# An antibody Fv against a DUF1127 protein

The starting design is an antibody Fv set against a DUF1127 domain-containing protein from Paracoccaceae.

Target sequence: MHAAALSGPARSRTTTAANNTNHGLLLRVRAYFAGRRVERRTLEELGMTTNRELADLGLSRYDVPRIAALAGRQAAEKFLSA

Starting design: VH: QVQLQESGPGLVKPSETLSLTCTVSGFSFSNYADHWVRQAPGKGLEWLGVIWEEGIALYNTPFTSRLTISVDTSKNQFSLKLSSVTAADTAVYYCARNEIGKSIHWGQGTLVTVSS VL: EIVLTQSPDFQSVTPKEKVTITCRASQSIEDLLHWYQQKPDQSPKLLIKHASERASGIPSRFSGSGSGTDFTLTINSLEAEDAATYYCQQLFSSPWTFGQGTKLEIK

The two are predicted to dock like this:
């Protein structure tokens, strides 16, 4: 899996204590969309990758949707723990 | 160009966790996938799973409940933990790296015996 | 899961002879099949990738052919050092699977 496809959910610098209760919901919403962005990028990159190149990466064409979803979930979790 | 070496205990008691580490030396120019494969004595090759440097892994179906593969990119290592082992898990364990457009590189293998 | 069936399981062969090993997949795997050689107490060594591409450093007496479900590894003019077990591996769909192996011995 390409590091570029999994790099960088947008990280917010706006973590203040006064915002934590409201940003609990807002932070989860932003994490969701950060995850969806990574999932979409992963699908696009792997969709342009040949079956031979996917095999060299340890993937099959059938794995691509599952891997993209996992990458998105990882990105959302990483966003919430930052 | 790259070289892989497995390390870990060669003897594990039944019901315990088998733990192995693969250390990779050398330089990988392209994207890669890291694999664990095992071979019971006198038997064929069995793929256990794959992991990428981002830490996402896929596992062979019989192992999804017992197997964890992990990476430590700062040490250029990836690891295997197989829980609740039995004598059926006695095998030579190989780590391997597959790079885009290149040959797969195998470690030398390490025998792990599950015995009381 | 995709099953790979190799034939024969075992073959005793005279040096200098041509050897053919087949691998049949339970469904089409395109050309996403690798061939490995494994000698006793050694790790597998990649011979052929993507059904027909010789890996770096592999002697020209090794060749591969096929696509879809039927694949062949050919060793032209077998040498004593080719005594080994040979495996096919599919990379079309997870989980990746190997054939049961073909053991070659030299008479």
């Amino acid at each position: 899996m390409h590091a570029a496809a999994l790099s960088g959910p947008a990280r917010s610098r706006t973590t203040t204590a006064a915002n934590n209760t409201n940003h609990g919901l807002l932070l989860r919403v932003r994490a969701y969309f950060a995850g969806r962005r990574v999932e979409r990028r992963t699908l696009e990159e792997l969709g342009m990758t040949t079956n031979r190149e996917l095999a060299d990466l340890g993937l099959s064409r059938y794995d691509v949707p599952r891997i993209a979803a996992l990458a998105g979930r990882q990105a959302a979790e990483k966003f919430l723990s930052a | 160009q790259v070289q892989l070496q497995e390390s870990g205990p060669g003897l594990v008691k039944p019901s315990e966790t088998l733990s192995l580490t693969c250390t990779v030396s050398g330089f990988s120019f392209s994207n890669y996938a890291d694999h664990w494969v095992r071979q019971a004595p006198g038997k064929g090759l069995e793929w256990l799973g794959v992991i990428w440097e981002e830490g996402i892994a896929l596992y062979n179906t019989p192992f999804t409940s017992r197997l964890t593969i992990s990476v430590d990119t700062s040490k250029n290592q990836f690891s295997l933990k197989l829980s609740s082992v039995t004598a059926a898990d006695t095998a030579v364990y190989y780590c391997a790296r597959n790079e885009i457009g290149k040959s797969i590189h195998w470690g030398q293998g390490t025998l792990v015996t599950v015995s009381s | 899961e995709i099953v790979l069936t190799q034939s024969p399981d075992f073959q005793s062969v005279t040096p200098k002879e041509k050897v053919t090993i087949t691998c049949r997949a339970s469904q089409s795997i395109e050309d996403l099949l690798h061939w490995y050689q494994q000698k006793p107490d050694q790790s597998p060594k990649l011979l052929i990738k993507h059904a027909s591409e010789r890996a770096s450093g592999i002697p020209s007496r090794f060749s591969g052919s096929g696509s879809g479900t039927d694949f062949t590894l050919t060793i032209n003019s077998l040498e004593a050092e080719d005594a080994a077990t040979y495996y096919c591996q599919q990379l079309f769909s997870s989980p990746w699977t190997f054939g049961q192996g073909t053991k070659l011995e030299i008479k």

Residues are numbered sequentially along each chain, and the antibody's are marked heavy or light. All structures and effects on binding here are a model's predictions, plausible guesses rather than measurements.

The Fv sits across two helical stretches of the target and the loop between them, Gly58 to Ser60. The light chain meets target Asn51, Arg52, Ala55 and Tyr62, while CDR-H3 lies against target Asp56 and Leu57. CDR-H2 covers the loop and follows the next helix to target Gln74.

## Around the target's Asp56 and Gly58

What happens on mutating heavy Glu99 to Tyr, when the glutamate only grazes target Asp56?

Binding is expected to stay about the same, so the starting design remains the reference, the best design so far. The tyrosine also just grazes Asp56, although heavy Ile100 gains a contact with target Glu53. Position 99 probably engages the target too little for the swap to matter.

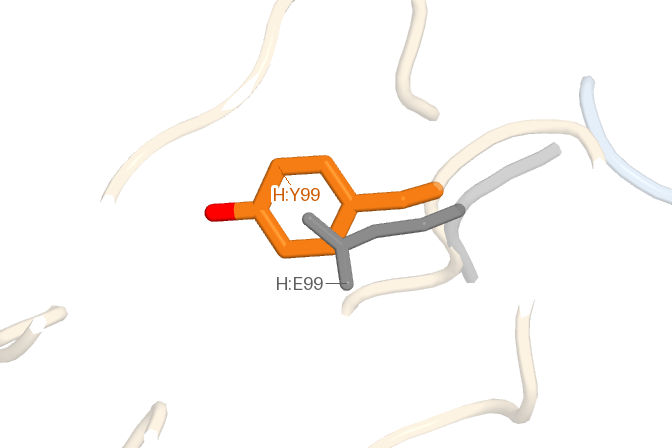
Heavy Glu99 to Tyr, with the old side chain gray and the new one orange; target residues, blue in close-ups, are too distant to be drawn here. The close-ups each come from a single predicted structure, whose polar contacts are dashed; the discussion ignores those that don't recur across predictions.

Heavy Val50 lightly brushes target Gly58. How does Val50 to His fare?

This variant is expected to bind about as well as the reference, and is not kept. The histidine rests against target Leu59. Heavy Trp52 gains contacts with target Thr42 and Leu46, but loses Gly58 and its hydrogen bond to the Leu57 backbone. Gains and losses may cancel.

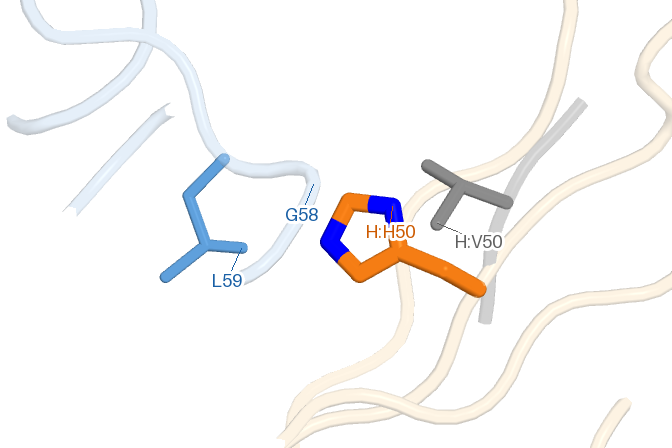
Heavy Val50 to His, with target Gly58 and Leu59.

Light His50 lies against target Arg52. What follows from His50 to Glu?

The result is expected to be a far weaker binder, and histidine stays. The complex cannot be placed reliably, so there are no new contacts to interpret. Although glutamate could pair with arginine, it removes a ring and may crowd negative charge near target Asp56, light Asp31 and light Glu53.

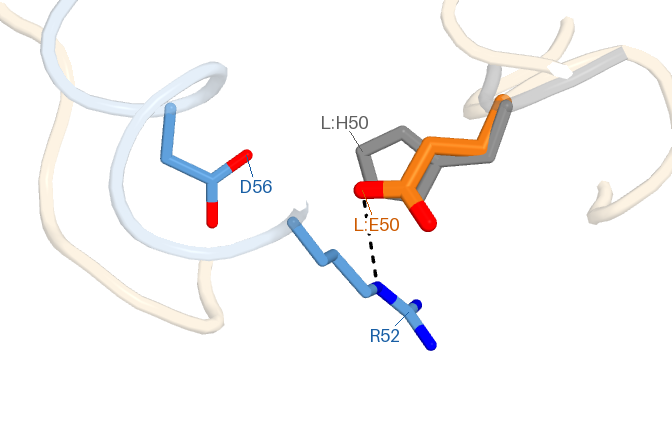
Light His50 to Glu, with target Arg52 and Asp56.

Heavy Asn98 touches target Asp56. What does lengthening it by one carbon, Asn98 to Gln, do?

The design is expected to be a stronger binder and becomes the reference. Gln98 hydrogen-bonds to the backbone of target Ala55 and Asp56, while heavy Ile100 loses touch with Asp56. The extra reach likely brings the amide to the end of the helix, where backbone carbonyls often lack partners.

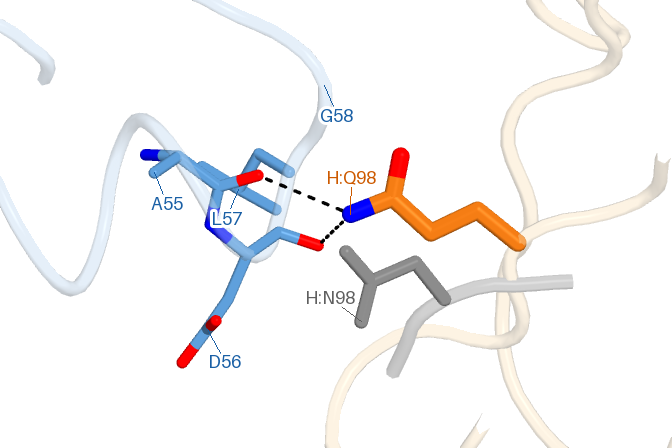
Heavy Asn98 to Gln, with target Ala55, Asp56, Leu57 and Gly58.

Heavy Trp52 hydrogen-bonds to the target's Leu57 backbone and lies against Gly58, Leu59 and Ile67. How does Trp52 to Tyr compare?

A weaker binder is expected, so tryptophan is retained. Tyrosine keeps the hydrogen bond and touches target Leu57 and Leu59, but gives up Gly58 and Ile67. Light Ser94 also loses a hydrogen bond to target Asp63. The larger indole seems better able to span the loop and the adjoining helix.

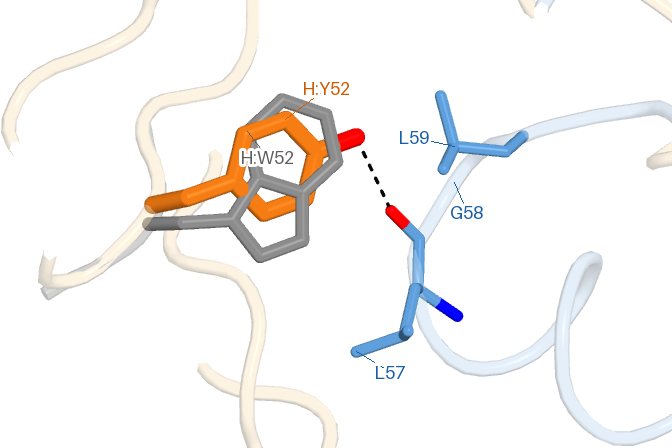
Heavy Trp52 to Tyr near target Leu57, Gly58 and Leu59, with the old binder laid onto the new pose.

## The light chain at the target's Asn51 and Arg52

In the reference, light His50 contacts target Arg52 and hydrogen-bonds to Asp56. What is the effect of His50 to Phe?

Predicted binding hardly changes, and the reference stands. Phenylalanine lies against target Arg52, Ala55 and Asp56, and light Trp96 also reaches Ala55. The added packing may offset the lost hydrogen bond. Taken with the glutamate trial, this suggests that a ring suits the position.

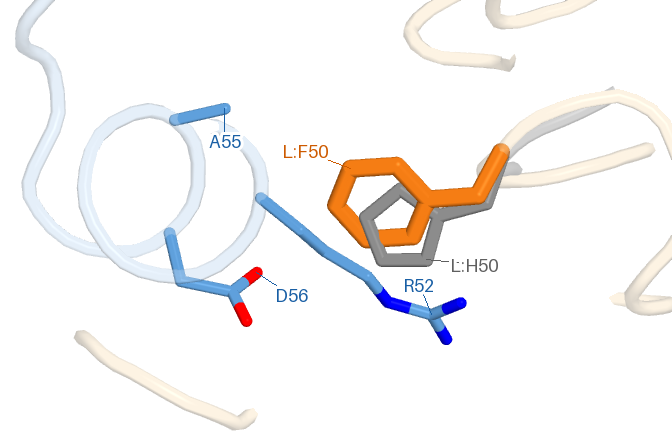
Light His50 to Phe, with target Arg52, Ala55 and Asp56.

Light Glu30 hydrogen-bonds to target Asn51, and light Glu53 forms a salt bridge with target Arg52. What comes of combining Glu30 to Lys with Glu53 to Leu?

The double mutant is expected to be a weaker binder and is dropped. Both new residues only skim the former partners, and heavy Gln98 loses its bonds to the target backbone. Lost polar contacts are a plausible cause, but the trial cannot assign it to either mutation.

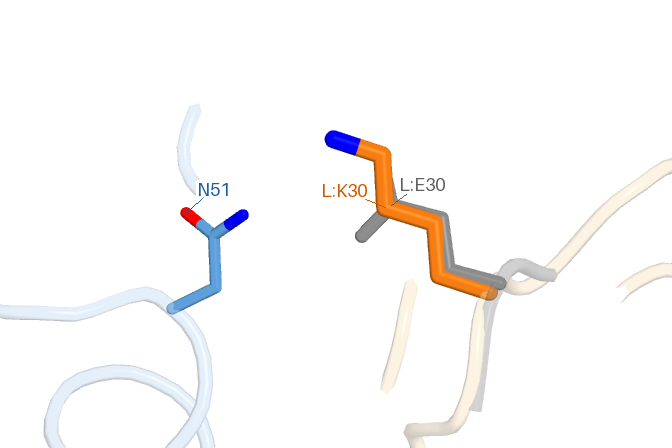
Light Glu30 to Lys near target Asn51, with the old binder laid onto the new pose.

## The target's loop and the helix after it

Heavy Val50 still makes only glancing contact with target Gly58. What does Val50 to His do with heavy Gln98 in place?

This time it is expected to give a weaker binder, and valine stays. The histidine contacts Gly58 and hydrogen-bonds to its backbone, while heavy Leu58 loses target Arg66. The contacts do not clearly explain the result. Perhaps the extra bulk is harder to fit once Gln98 holds the nearby backbone.

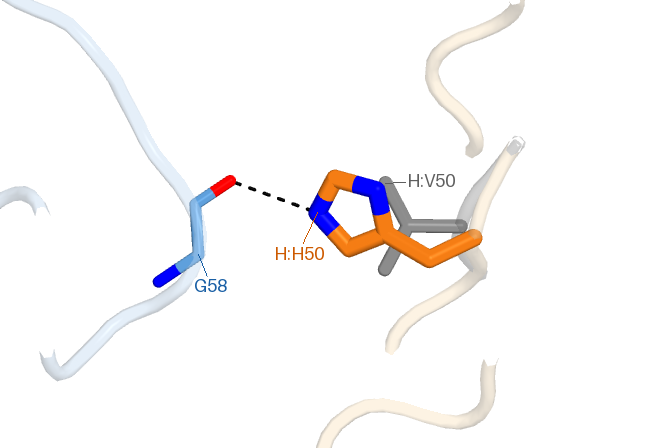
Heavy Val50 to His near target Gly58, with the old binder laid onto the new pose.

Heavy Ile100 rests against target Leu57. Where does Ile100 to Gln leave the design?

It is expected to be a stronger binder, and the mutation joins the reference. Glutamine keeps the Leu57 contact, while heavy Gln98 loses its bond to the target's Asp56 backbone, so the contacts do not account for the gain. A flexible side chain with a polar tip may suit a partly exposed site.

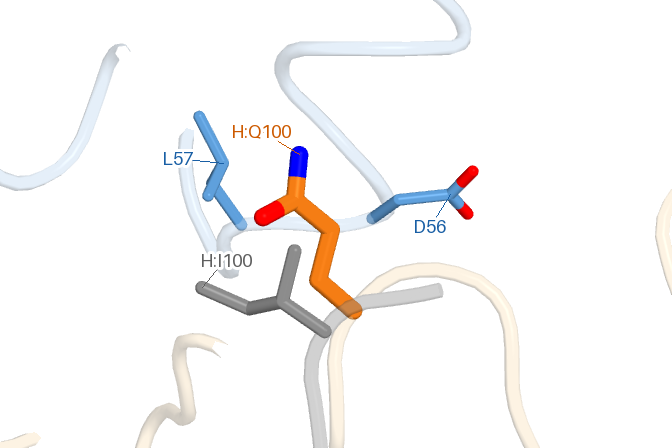
Heavy Ile100 to Gln near target Asp56 and Leu57, with the old binder laid onto the new pose.

Heavy Glu54 touches target Leu6 and bonds through its own backbone to target Gln74, while light Trp96 lies against target Leu59 and Ser60. What happens with heavy Glu54 to Asn plus light Trp96 to Arg?

Together they are expected to make a stronger binder, and both are carried forward. Asn54 keeps the Gln74 bond but leaves Leu6. Arg96 touches target Gly58 and hydrogen-bonds to the Ala55 backbone, and heavy Gln98 regains its bond to the target's Asp56 backbone. Another donor at the helix end could explain the gain, though neither mutation is tested alone.

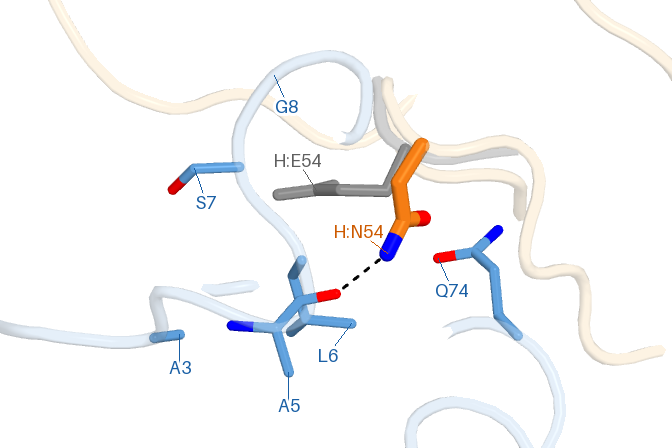
Heavy Glu54 to Asn, with target residues including Ala5, Leu6, Ser7 and Gln74.

Heavy His35 has no lasting contact with the target, whereas heavy Leu58 meets target Asp63, Arg66 and Ile67. How do His35 to Asp and Leu58 to Tyr fare together?

This design is expected to be a far weaker binder, and neither mutation is kept. Tyr58 hydrogen-bonds to Asp63 and keeps Arg66 but loses Ile67. Asp35 still does not engage the target, and heavy Gln98 loses its backbone bonds. Either lost hydrophobic packing or a new charge disturbing CDR-H3 could be responsible.

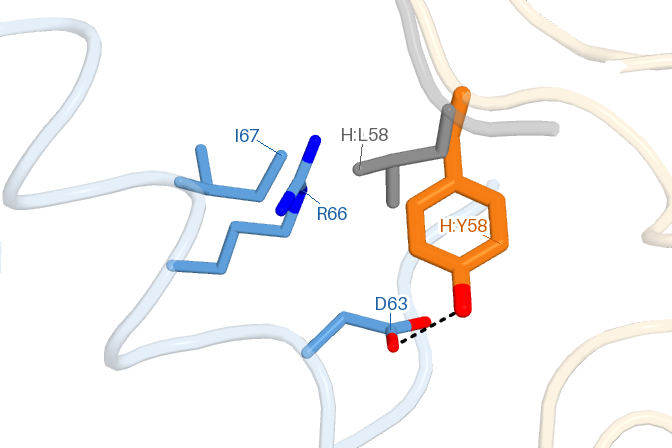
Heavy Leu58 to Tyr, with target Asp63, Arg66 and Ile67.

Heavy Gln100 contacts target Leu57. What does Gln100 to Lys bring?

The variant is expected to be a comparable binder, so glutamine remains. Lysine keeps the Leu57 contact and adds a hydrogen bond to the backbone of target Met1, without evident benefit. This fits the idea that the site favors a long side chain with a polar end.

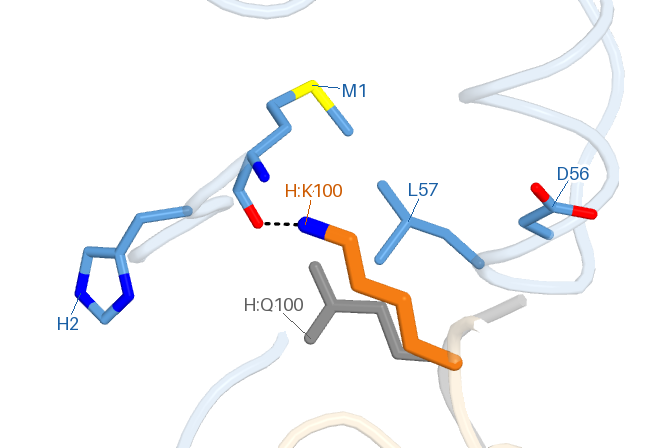
Heavy Gln100 to Lys, with target Met1, His2, Asp56 and Leu57.

## Across both chains of the interface

Heavy Trp52 bonds to the target's Leu57 backbone and covers Gly58, Leu59 and Ile67, while light Glu30 touches and hydrogen-bonds to target Asn51. What results from heavy Trp52 to Tyr with light Glu30 to Leu?

A far weaker binder is expected, and the reference is unchanged. No dependable arrangement of the complex emerges. Tyrosine alone is unfavorable in the earlier trial, and leucine's side chain cannot hydrogen-bond to Asn51. The two costs may add up, though leucine's share is unknown.

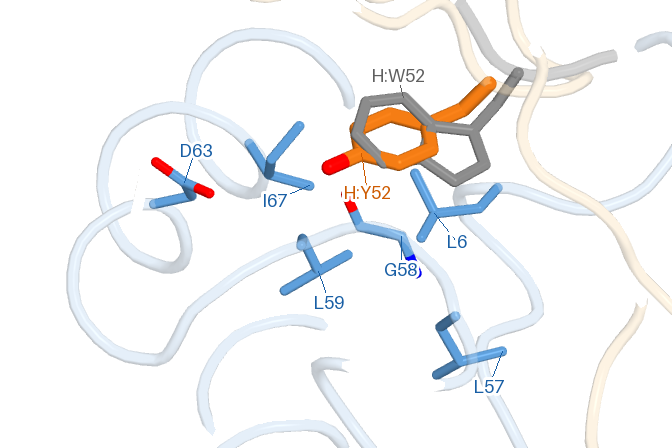
Heavy Trp52 to Tyr near target Leu57, Gly58, Leu59 and Ile67, with the variant laid onto the earlier design's pose.

Heavy Lys102 makes no consistent contact with the target. What about Lys102 to Ala?

Expected binding is essentially level, and lysine is retained. Alanine just brushes target Asp56, heavy Asn31 gains a hydrogen bond to target His2, and heavy Gln100 loses target Leu57. The side chain at 102 probably contributes little.

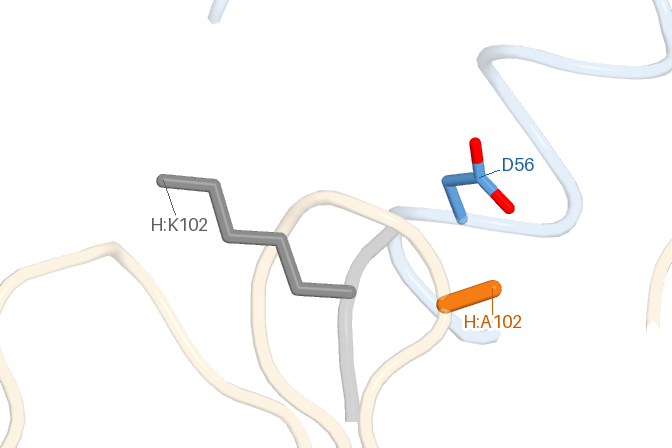
Heavy Lys102 to Ala near target Asp56, with the old binder laid onto the new pose.

Light Glu53 forms a salt bridge with target Arg52, and light Arg54 has no regular partner on the target. How does the design respond to Glu53 to Thr with Arg54 to Ser?

It is expected to bind much like the reference, which stays. Neither new residue holds a contact with the target. The bridge may be dispensable because light Asp31 also pairs with Arg52 in the reference, or removing opposite charges together may mask a cost.

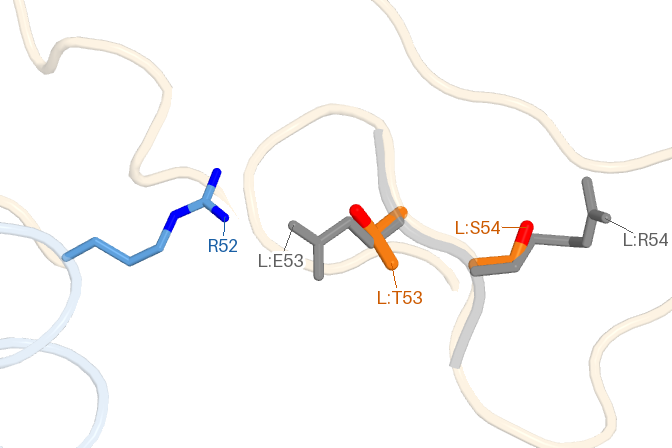
Light Glu53 to Thr and Arg54 to Ser, with target Arg52.

## The whole interface

The best design carries heavy Glu54 to Asn, Asn98 to Gln and Ile100 to Gln, with light Trp96 to Arg. It is expected to be a far stronger binder than the start, and its interface is predicted with moderate confidence.

Final design: VH: QVQLQESGPGLVKPSETLSLTCTVSGFSFSNYADHWVRQAPGKGLEWLGVIWENGIALYNTPFTSRLTISVDTSKNQFSLKLSSVTAADTAVYYCARQEQGKSIHWGQGTLVTVSS VL: EIVLTQSPDFQSVTPKEKVTITCRASQSIEDLLHWYQQKPDQSPKLLIKHASERASGIPSRFSGSGSGTDFTLTINSLEAEDAATYYCQQLFSSPRTFGQGTKLEIK

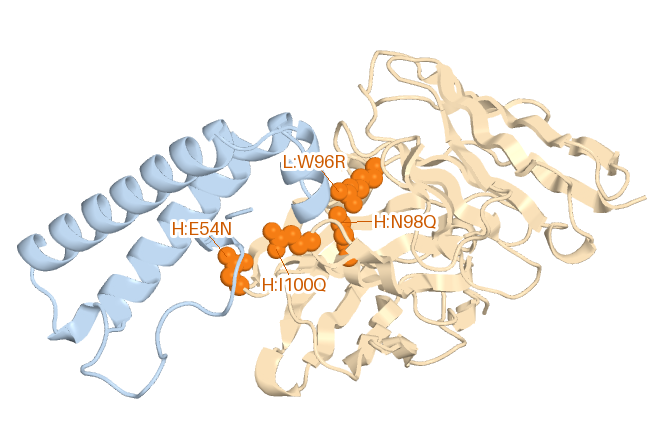
The final complex, with the target pale blue, the binder pale orange and side chains that differ from the start as orange spheres.

The predictions favor long hydrogen-bond donors that reach the target backbone at Ala55 and Asp56: glutamine at heavy 98 and possibly arginine at light 96, which is tested only alongside heavy Asn54. They favor tryptophan at heavy 52 across target Gly58, Leu59 and Ile67, and glutamine or lysine at heavy 100 beside target Leu57. Heavy Ile56 and Leu58 supply hydrophobic contact along the next helix.

On the light chain, the favored design has a ring at position 50 and Asp31 against target Arg52, with Glu30 at target Asn51. Heavy 99 and 102 appear tolerant, as do light 53 and 54 when changed together to small polar residues.

The predictions argue against glutamate at light 50, tyrosine at heavy 52 and, alongside heavy Gln98, histidine at heavy 50. They also disfavor light Lys30 with Leu53 and heavy Asp35 with Tyr58, both of which cost heavy Gln98 its hold on the target backbone.